# Mutating a minibinder against tetratricopeptide repeat protein 33

The target was tetratricopeptide repeat protein 33 from Mesangiospermae.

Target sequence: MLLGSGEEQHRDALGAQSEPSDSEEDALKLFNSFQSQGTKLAEDGKYREALGKWESALMLMPKSAVLHEQKAQVLIEIGDAWNAIKAATRATELEPSWAEAWVTLGRAQLNFGEPDSAVQSFDKALAIKPDSEEARSDRHTAMNLVKRRKQLHSSGLSPTRNRYAVGDGT

Starting binder sequence: MSVFTEEELEEFMDEYFEIIEDEDLTPDERKAALMRIIRRLYGNPDADQQQYIEEILGSMSPEQLAEKVLEIINGLIAHVRRRR

A model of the two together, with the target as the first chain:
């Protein structure tokens, strides 16, 4: 064929006709339907059902950074920080310039008890969006937890009587 | 459906400090008590997470595990407070 053999993805010869086939249009419609159903379920608090719909959508389009990030947010809400880190990481790999995906990753890392990693994720979000109030606030929270760990190392097994690092960091 | 309320997380924090402040616990007993808290905080882990719990967390010193538990509880409290 005359369309530049050897390329991963061929350009159309005329550069004008990349209309999806009927089966591709059906898959896109089904993807959008599952995505919308998952969003509605999550808004209704039906988180495990929402995850099921988004998994169906991801079977059709596994490289949707948006869906991976939506999964991560819901996984955080149901207390599954382990899988939230996996999903948010995938979102940042697919879209490394997406500040909100880095915030979601940092929040999952906080819930998992990894505040050093969370600071790094929030710093990436701030590098992309320096004005992000949520990334700045979350970074402050994560930094307070890192500082509390360093204080515990200095005092051995007798930590301070301050039970909540979050409340001290106003 | 959030897994824990702020009140439940405060109960985890009280349990944590009871373990940390109990001078009669041996290091092994302290580690076992902290691991029980972690398993309750993680809920129903899949196979990969269970392997992480047993191999990575299970190899931590009691001091490292105490830091991990405190960081998890405080991270969860921060999450719940963002939702309020």
């Amino acid at each position: 064929m005359l369309l530049g053999s050897g390329e991963e993805q061929h350009r159309d010869a005329l550069g004008a006709q990349s209309e999806p086939s009927d089966s591709e249009e059906d898959a896109l419609k089904l993807f959008n339907s599952f995505q919308s159903q998952g969003t509605k379920l999550a808004e209704d608090g039906k988180y495990r059902e929402a995850l099921g719909k988004w998994e169906s959508a991801l079977m059709l389009m596994p490289k949707s950074a948006v869906l991976h990030e939506q999964k991560a947010q819901v996984l955080i809400e149901i207390g599954d920080a382990w899988n939230a880190i996996k999903a948010a990481t995938r979102a940042t790999e697919l879209e490394p310039s997406w500040a909100e995906a880095w915030v979601t990753l940092g929040r999952a890392q906080l819930n998992f008890g990894e505040p050093d990693s969370a600071v790094q994720s929030f710093d990436k979000a701030l590098a992309i969006k320096p004005d992000s109030e949520e990334a700045r606030s979350d970074r402050h929270t994560a930094m307070n937890l890192v500082k509390r760990r360093k204080q515990l190392h200095s005092s051995g097994l007798s930590p301070t009587r301050n039970r909540y690092a979050v409340g001290d960091g106003t | 459906m959030s897994v824990f309320t702020e009140e439940e997380l405060e109960e985890f924090m009280d349990e944590y400090f009871e373990i940390i402040e109990d001078e009669d616990l041996t290091p092994d007993e302290r580690k076992a008590a902290l691991m029980r808290i972690i398993r309750r905080l993680y809920g129903n882990p899949d196979a990969d997470q269970q392997q992480y719990i047993e191999e990575i967390l299970g190899s931590m010193s009691p001091e490292q595990l105490a830091e991990k538990v405190l960081e998890i509880i405080n991270g969860l409290i921060a999450h719940v407070r963002r939702r309020r």

All structures and outcomes here are computed predictions, not laboratory measurements.

## I20H/K68H

In the starting design, the first parent, binder I20 rested against target P159, while K68 hydrogen-bonded to the target's F112 backbone and formed a salt bridge with its E114. With histidine at both positions, predicted engagement waned sharply. The mutant could not be placed reliably, perhaps because histidine lacks lysine's reach and dependable charge.

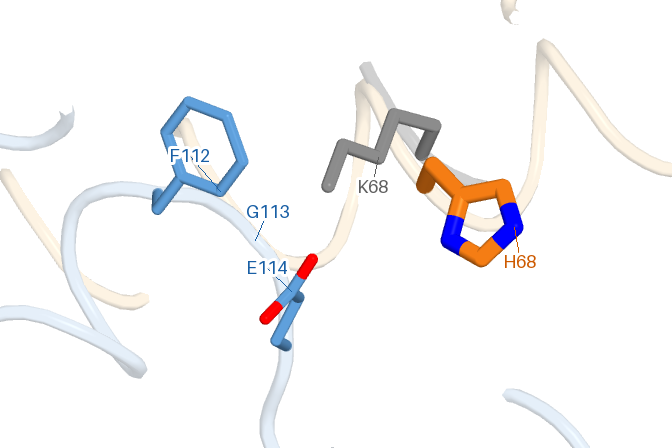
K68H overlaid on the parent's pose near target F112, G113 and E114, with the old side chain gray, the new one orange and target residues blue. Dashes in these pictures mark polar contacts in a single prediction; some don't hold up in repeat predictions, and the text doesn't count them.

## L70E/N74L/H79R

Along binder helix 4, L70 grazed target L152, N74 lay against target L145, and H79 met target N111. Modelled binding deteriorated greatly, and no clear arrangement emerged. A charge beside leucine or a long arginine at 79 may have been unwelcome.

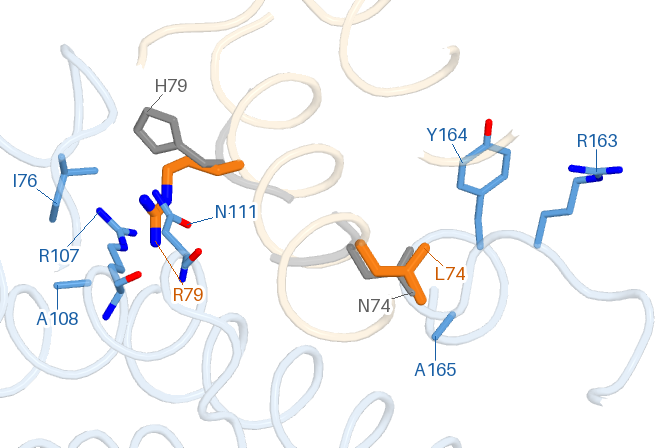
H79R and N74L on the parent's pose, near target I76, N111 and Y164.

## E67S/E71K/N74Y

Binder E67 touched target R149 and H153, E71 formed a salt bridge with that arginine, and N74 contacted target L145. With all three replaced, predicted affinity fell steeply. The new contacts were uncertain, but reversing the charge at 71 plausibly turned attraction into repulsion.

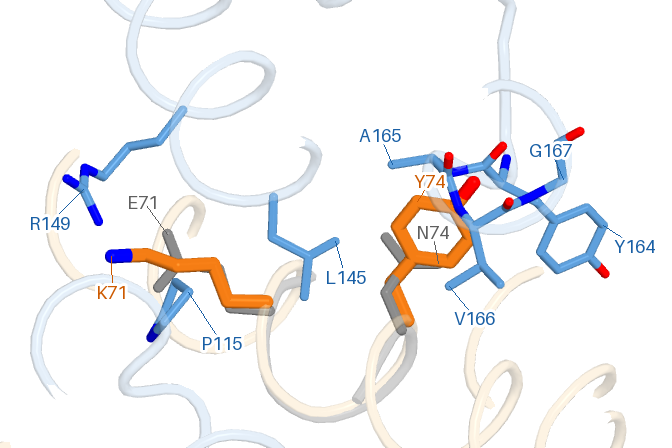
E71K and N74Y on the parent's pose, near target P115, L145 and R149.

## D48M/G75Y/H79Q

Binder D48, in helix 3, paired with target K86. G75 lightly touched target L110, N111 and L145, and H79 leaned on the same asparagine. The computed consequence for complex formation was a large loss. No dependable pose remained; methionine cannot form a salt bridge, and tyrosine may not have fitted in glycine's place.

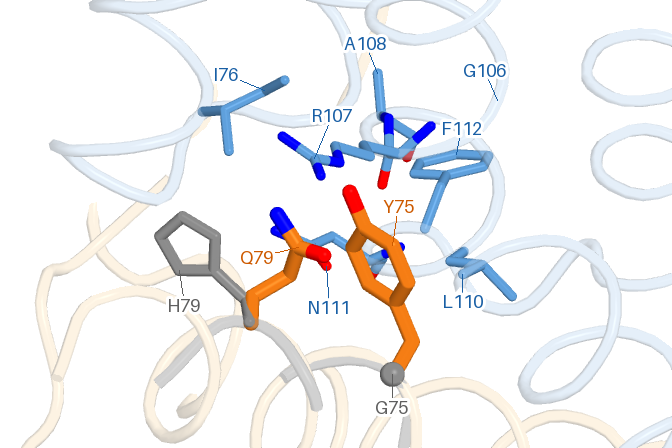
G75Y and H79Q on the parent's pose, near target R107, L110 and N111.

## S2R/Y42I/I77L

Binder S2 brushed target E77, and I77 lay against target Y164. Y42, in helix 2, pressed on target F112 and hydrogen-bonded to its backbone. Predicted engagement weakened greatly.

R2 only skimmed target I78 and G79, neither I42 nor L77 held a steady contact, and binder R82 lost its packing against target R107. Isoleucine lacks tyrosine's ring and hydroxyl, which probably explained the lost F112 contacts, though not necessarily the whole decline.

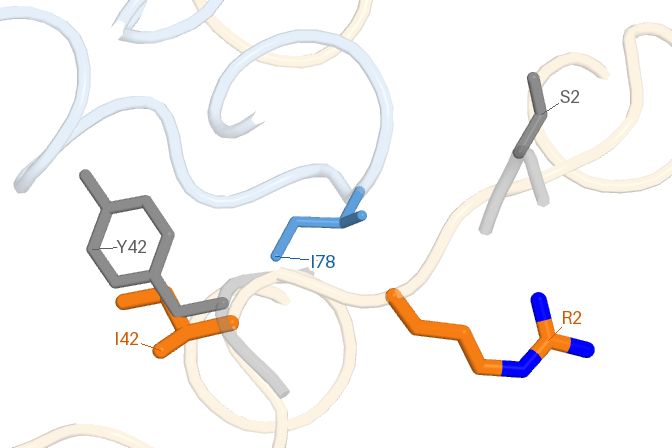
S2R and Y42I with target I78, the parent overlaid on the mutant's pose.

## M13L/I72A/H79R

Binder M13, in helix 1, contacted target R163 and Y164, while I72 covered target G113 and H79 met target N111. Modelled binding was far worse than the parent's, with no trustworthy placement. Alanine may have left a gap over the glycine, although H79R was also a suspect.

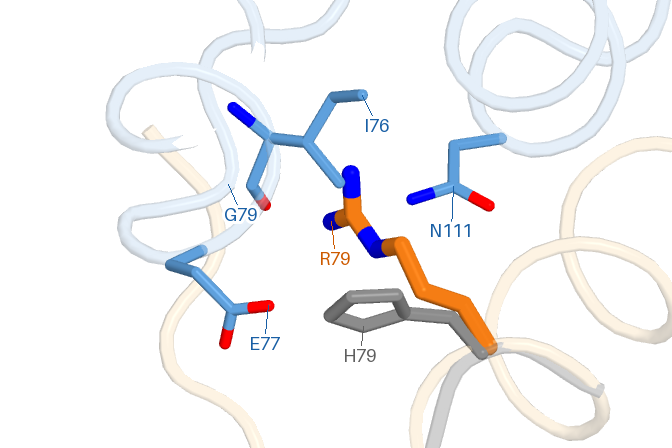
H79R on the parent's pose, near target I76, E77 and N111.

## V3R/E10G/I72H

Binder V3 sat against target I78, E10 grazed target Y164, and I72 lay over target G113. After these mutations, expected affinity dropped steeply and the pose became uncertain. Two hydrophobic contact residues had turned polar, and glycine may also have loosened helix 1.

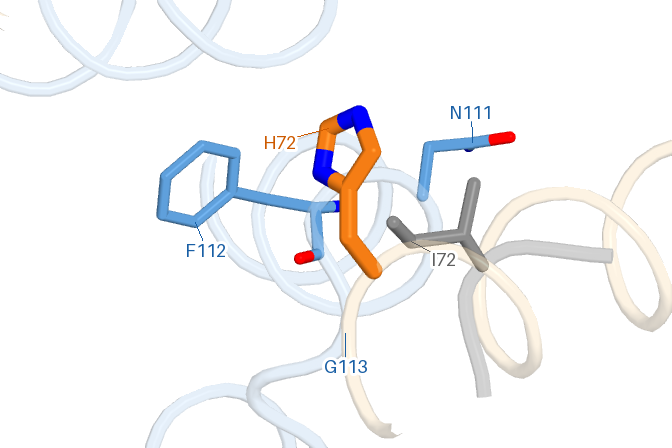
I72H beside target N111, F112 and G113.

## M13R/E67H

Binder M13 adjoined target R163 and Y164, while E67 touched target R149 and hydrogen-bonded to target H153. The prediction for complex formation was a heavy loss. No reliable contacts could be read, but adding a positive charge and removing a negative one, each near a target arginine, was plausibly unfavorable.

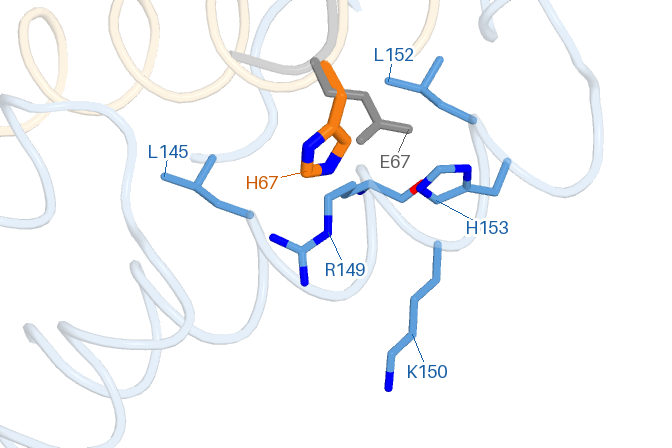
E67H on the parent's pose, near target R149 and H153.

## M1E/E23F/H79R

Binder M1 lightly touched target Y47, E77 and I78, the loop residue E23 had no steady partner, and H79 contacted target N111. Predicted engagement waned markedly, leaving no convincing pose. Every mutant carrying H79R had fared this way, suggesting crowding or repulsion from target R107, but the mutation was never tested alone.

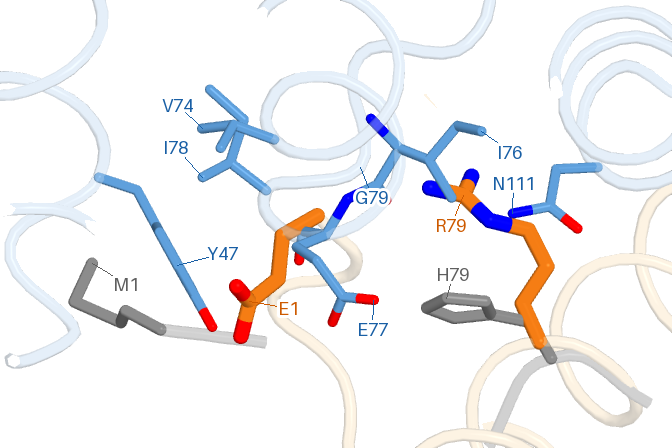
H79R and M1E on the parent's pose, near target Y47, E77 and N111.

## D46S/E71I/I72Y

Binder D46, in a loop, hydrogen-bonded to target N83. E71 paired with target R149 and, like I72, lay against target G113. Computed binding deteriorated severely, and the geometry was unresolved. Losing the acid at 71 or forcing a ring against the target's loop could have been responsible.

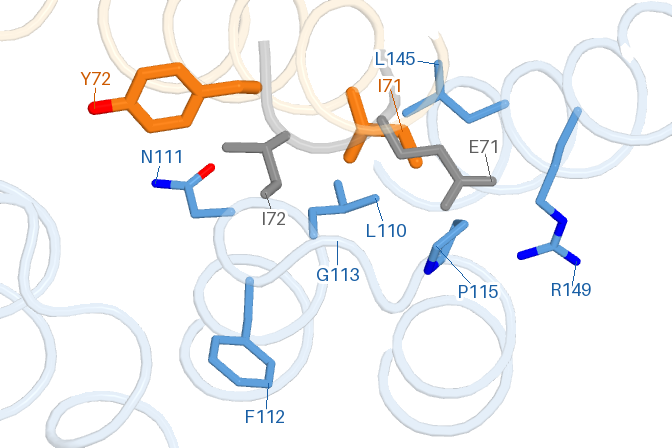
E71I and I72Y beside target G113, P115 and R149.

## M1N/S2A/L70F

These binder residues made only glancing contacts: M1 with target Y47, E77 and I78, S2 with target E77, and L70 with target L152. With the three mutations, predicted affinity rose, and this mutant became the parent.

N1 settled against target D80, A2 formed a backbone-to-backbone hydrogen bond with target I78, and F70 packed against target R148 and L152. Binder Y42 lost its hydrogen bond to target F112. The larger ring probably covered surface that leucine had scarcely reached, although the N-terminal changes may have mattered as much.

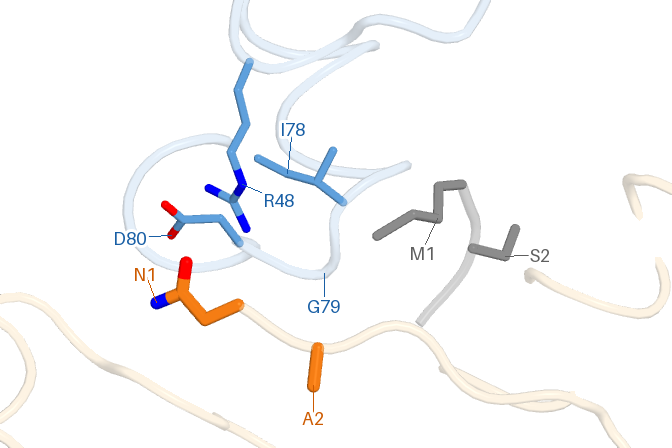
M1N and S2A near target I78 and D80, the parent overlaid on the mutant's pose.

## D48Q/E67W/R82H

In the new parent, D48 touched target W82 and paired with target K86, while E67 hydrogen-bonded to target H153. Binder R82 lay against the like-charged target R107 and formed a salt bridge with target D138. The modelled effect on complex formation was a large loss.

Q48 hydrogen-bonded to target K86, W67 merely rested on target H153, and H82 hardly reached either former partner. Binder D46 also lost its bond to target N83. The removal of salt bridges at separate sites was a likely cause.

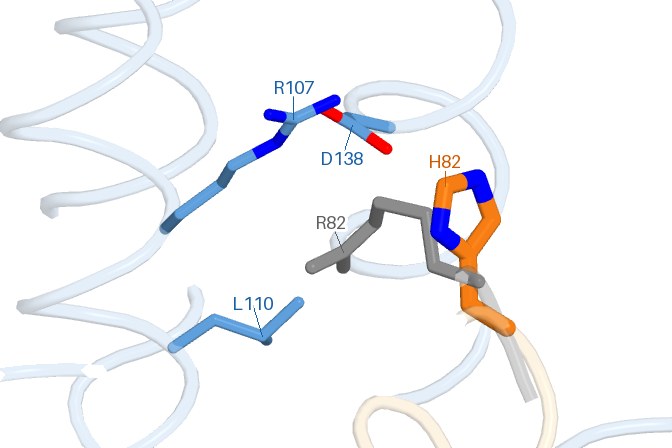
R82H beside target R107, L110 and D138.

## Q64E/F70Y

Binder Q64, in helix 4, had no lasting target contact, and F70 lay against target R148 and L152. Predicted engagement intensified, and both mutations were carried forward.

E64 remained without a partner. Y70 contacted target L145, R148 and R163 and hydrogen-bonded to the target's N162 backbone. Among other shifts, binder Q49 gained a hydrogen bond to target D80, while D48 lost its salt bridge and Y42 its packing on target F112. The new hydroxyl may have helped, but so may the added negative charge on a helix facing target arginines.

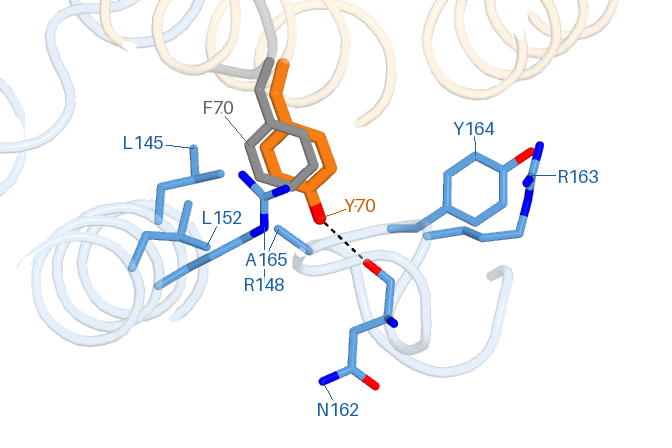
F70Y beside target L145, R148, N162 and R163.

## I72F/R83Y

Binder I72 now only skimmed target N111, F112 and G113, while R83 formed a salt bridge with target E77. Modelled binding fell far below the parent's, and no reliable pose was found. Tyrosine removed the charge at 83, and phenylalanine may have fitted poorly against the target's loop.

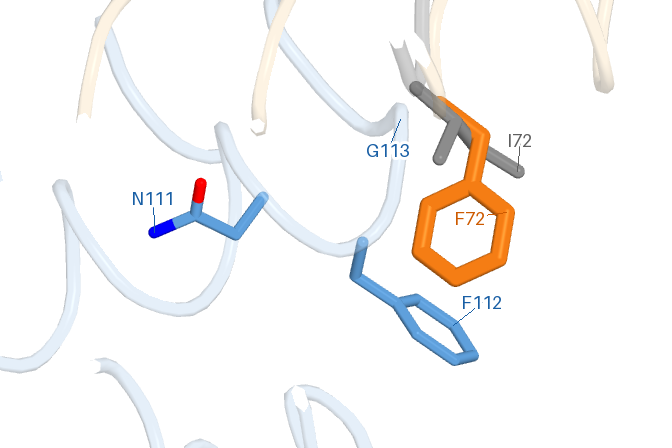
I72F beside target N111, F112 and G113.

## Y70F/E71D/L76Q

Binder Y70 bonded to the target's N162 backbone, E71 touched target G113, P115 and L145 while pairing with target R149, and L76 rested on target N111. Through these mutations, expected affinity rose, making this mutant the parent.

F70 lay against target R148, R149 and L152. D71 kept the salt bridge despite sitting near the like-charged target D116, and Q76 added a hydrogen bond to the target's N111 backbone. Binder Y42 regained its contacts with target F112 and D48 its salt bridge, although Q49 lost its bond to target D80. Glutamine's amide and the restored contacts may have outweighed the losses. Since both directions of the swap at 70 accompanied gains, neither ring was shown to be superior.

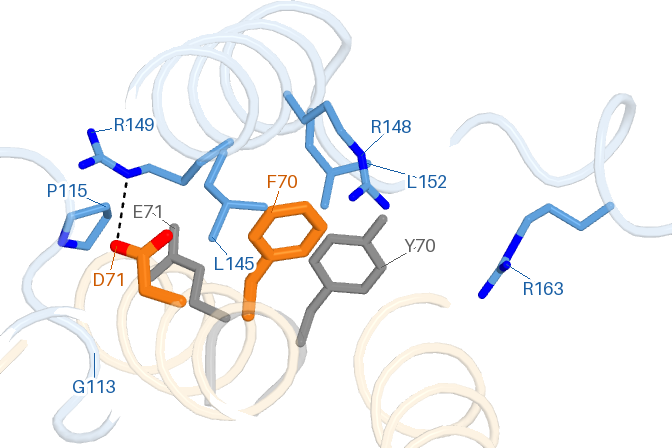
Y70F and E71D beside target P115, R148, R149 and L152.

## K68E/R82H/R83K

Binder K68 hydrogen-bonded to the backbone of target F112 and G113, R82 paired with target D138, and R83 with target E77. For complex formation, the predicted result was a large loss, so the parent was retained.

K83 preserved its salt bridge, but E68 and H82 made only faint contacts. Binder Y42 and D46 also lost their holds on target F112 and N83. Positions 68 and 82 were the likelier causes: glutamate cannot donate hydrogen bonds to backbone carbonyls, and histidine is shorter than arginine and mostly neutral.

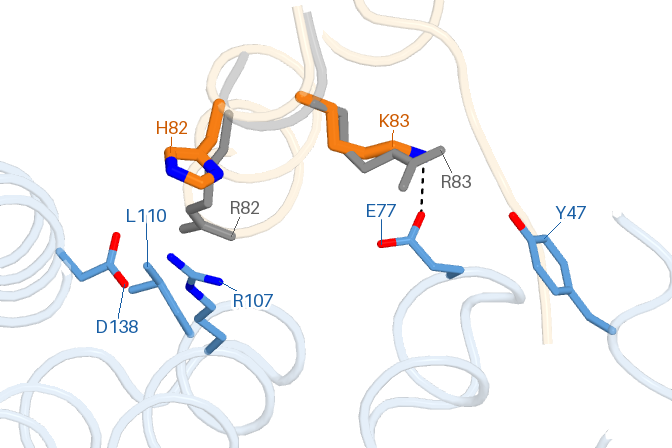
R82H and R83K beside target E77, R107 and D138.

## What the target wants from a binder

The best design carried M1N/S2A/Q64E/L70F/E71D/L76Q. It had a confidently modelled interface and was predicted to bind far better than the start.

Final binder sequence: NAVFTEEELEEFMDEYFEIIEDEDLTPDERKAALMRIIRRLYGNPDADQQQYIEEILGSMSPEELAEKVFDIINGQIAHVRRRR

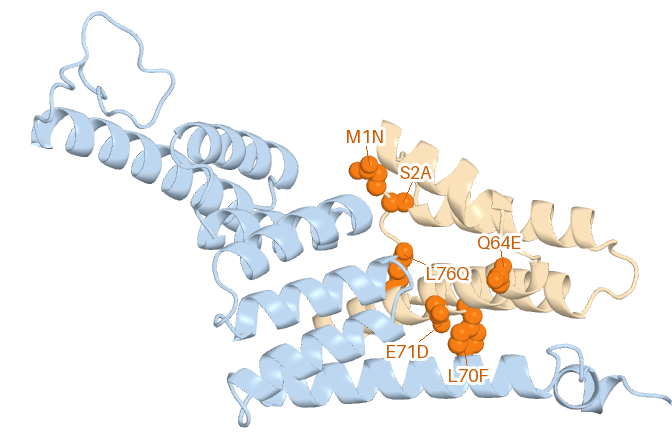
The final complex, with the target pale blue, the binder pale orange and side chains that differ from the start as orange spheres.

The predictions favored an interface carried by binder helix 4, running across the target's N111 to P115 segment. Its preferred side chains were lysine at 68 for the target's backbone, an acid at 71 for target R149, and arginine at 82 for target D138. An aromatic ring at 70, isoleucine at 72, glutamine at 76, histidine at 79 and a positive charge at 83, facing target E77, completed that surface. Binder Y42, D46, D48 and the N-terminus supplied further contacts.

The predictions disfavored mutants that removed the charges at 48, 67, 68, 71 or 82, replaced I72 or H79, or put bulk at G75. Because mutations always came in groups, these preferences remained inferences. The predicted gains came with changes that built on light contacts while keeping the charged interface positions charged.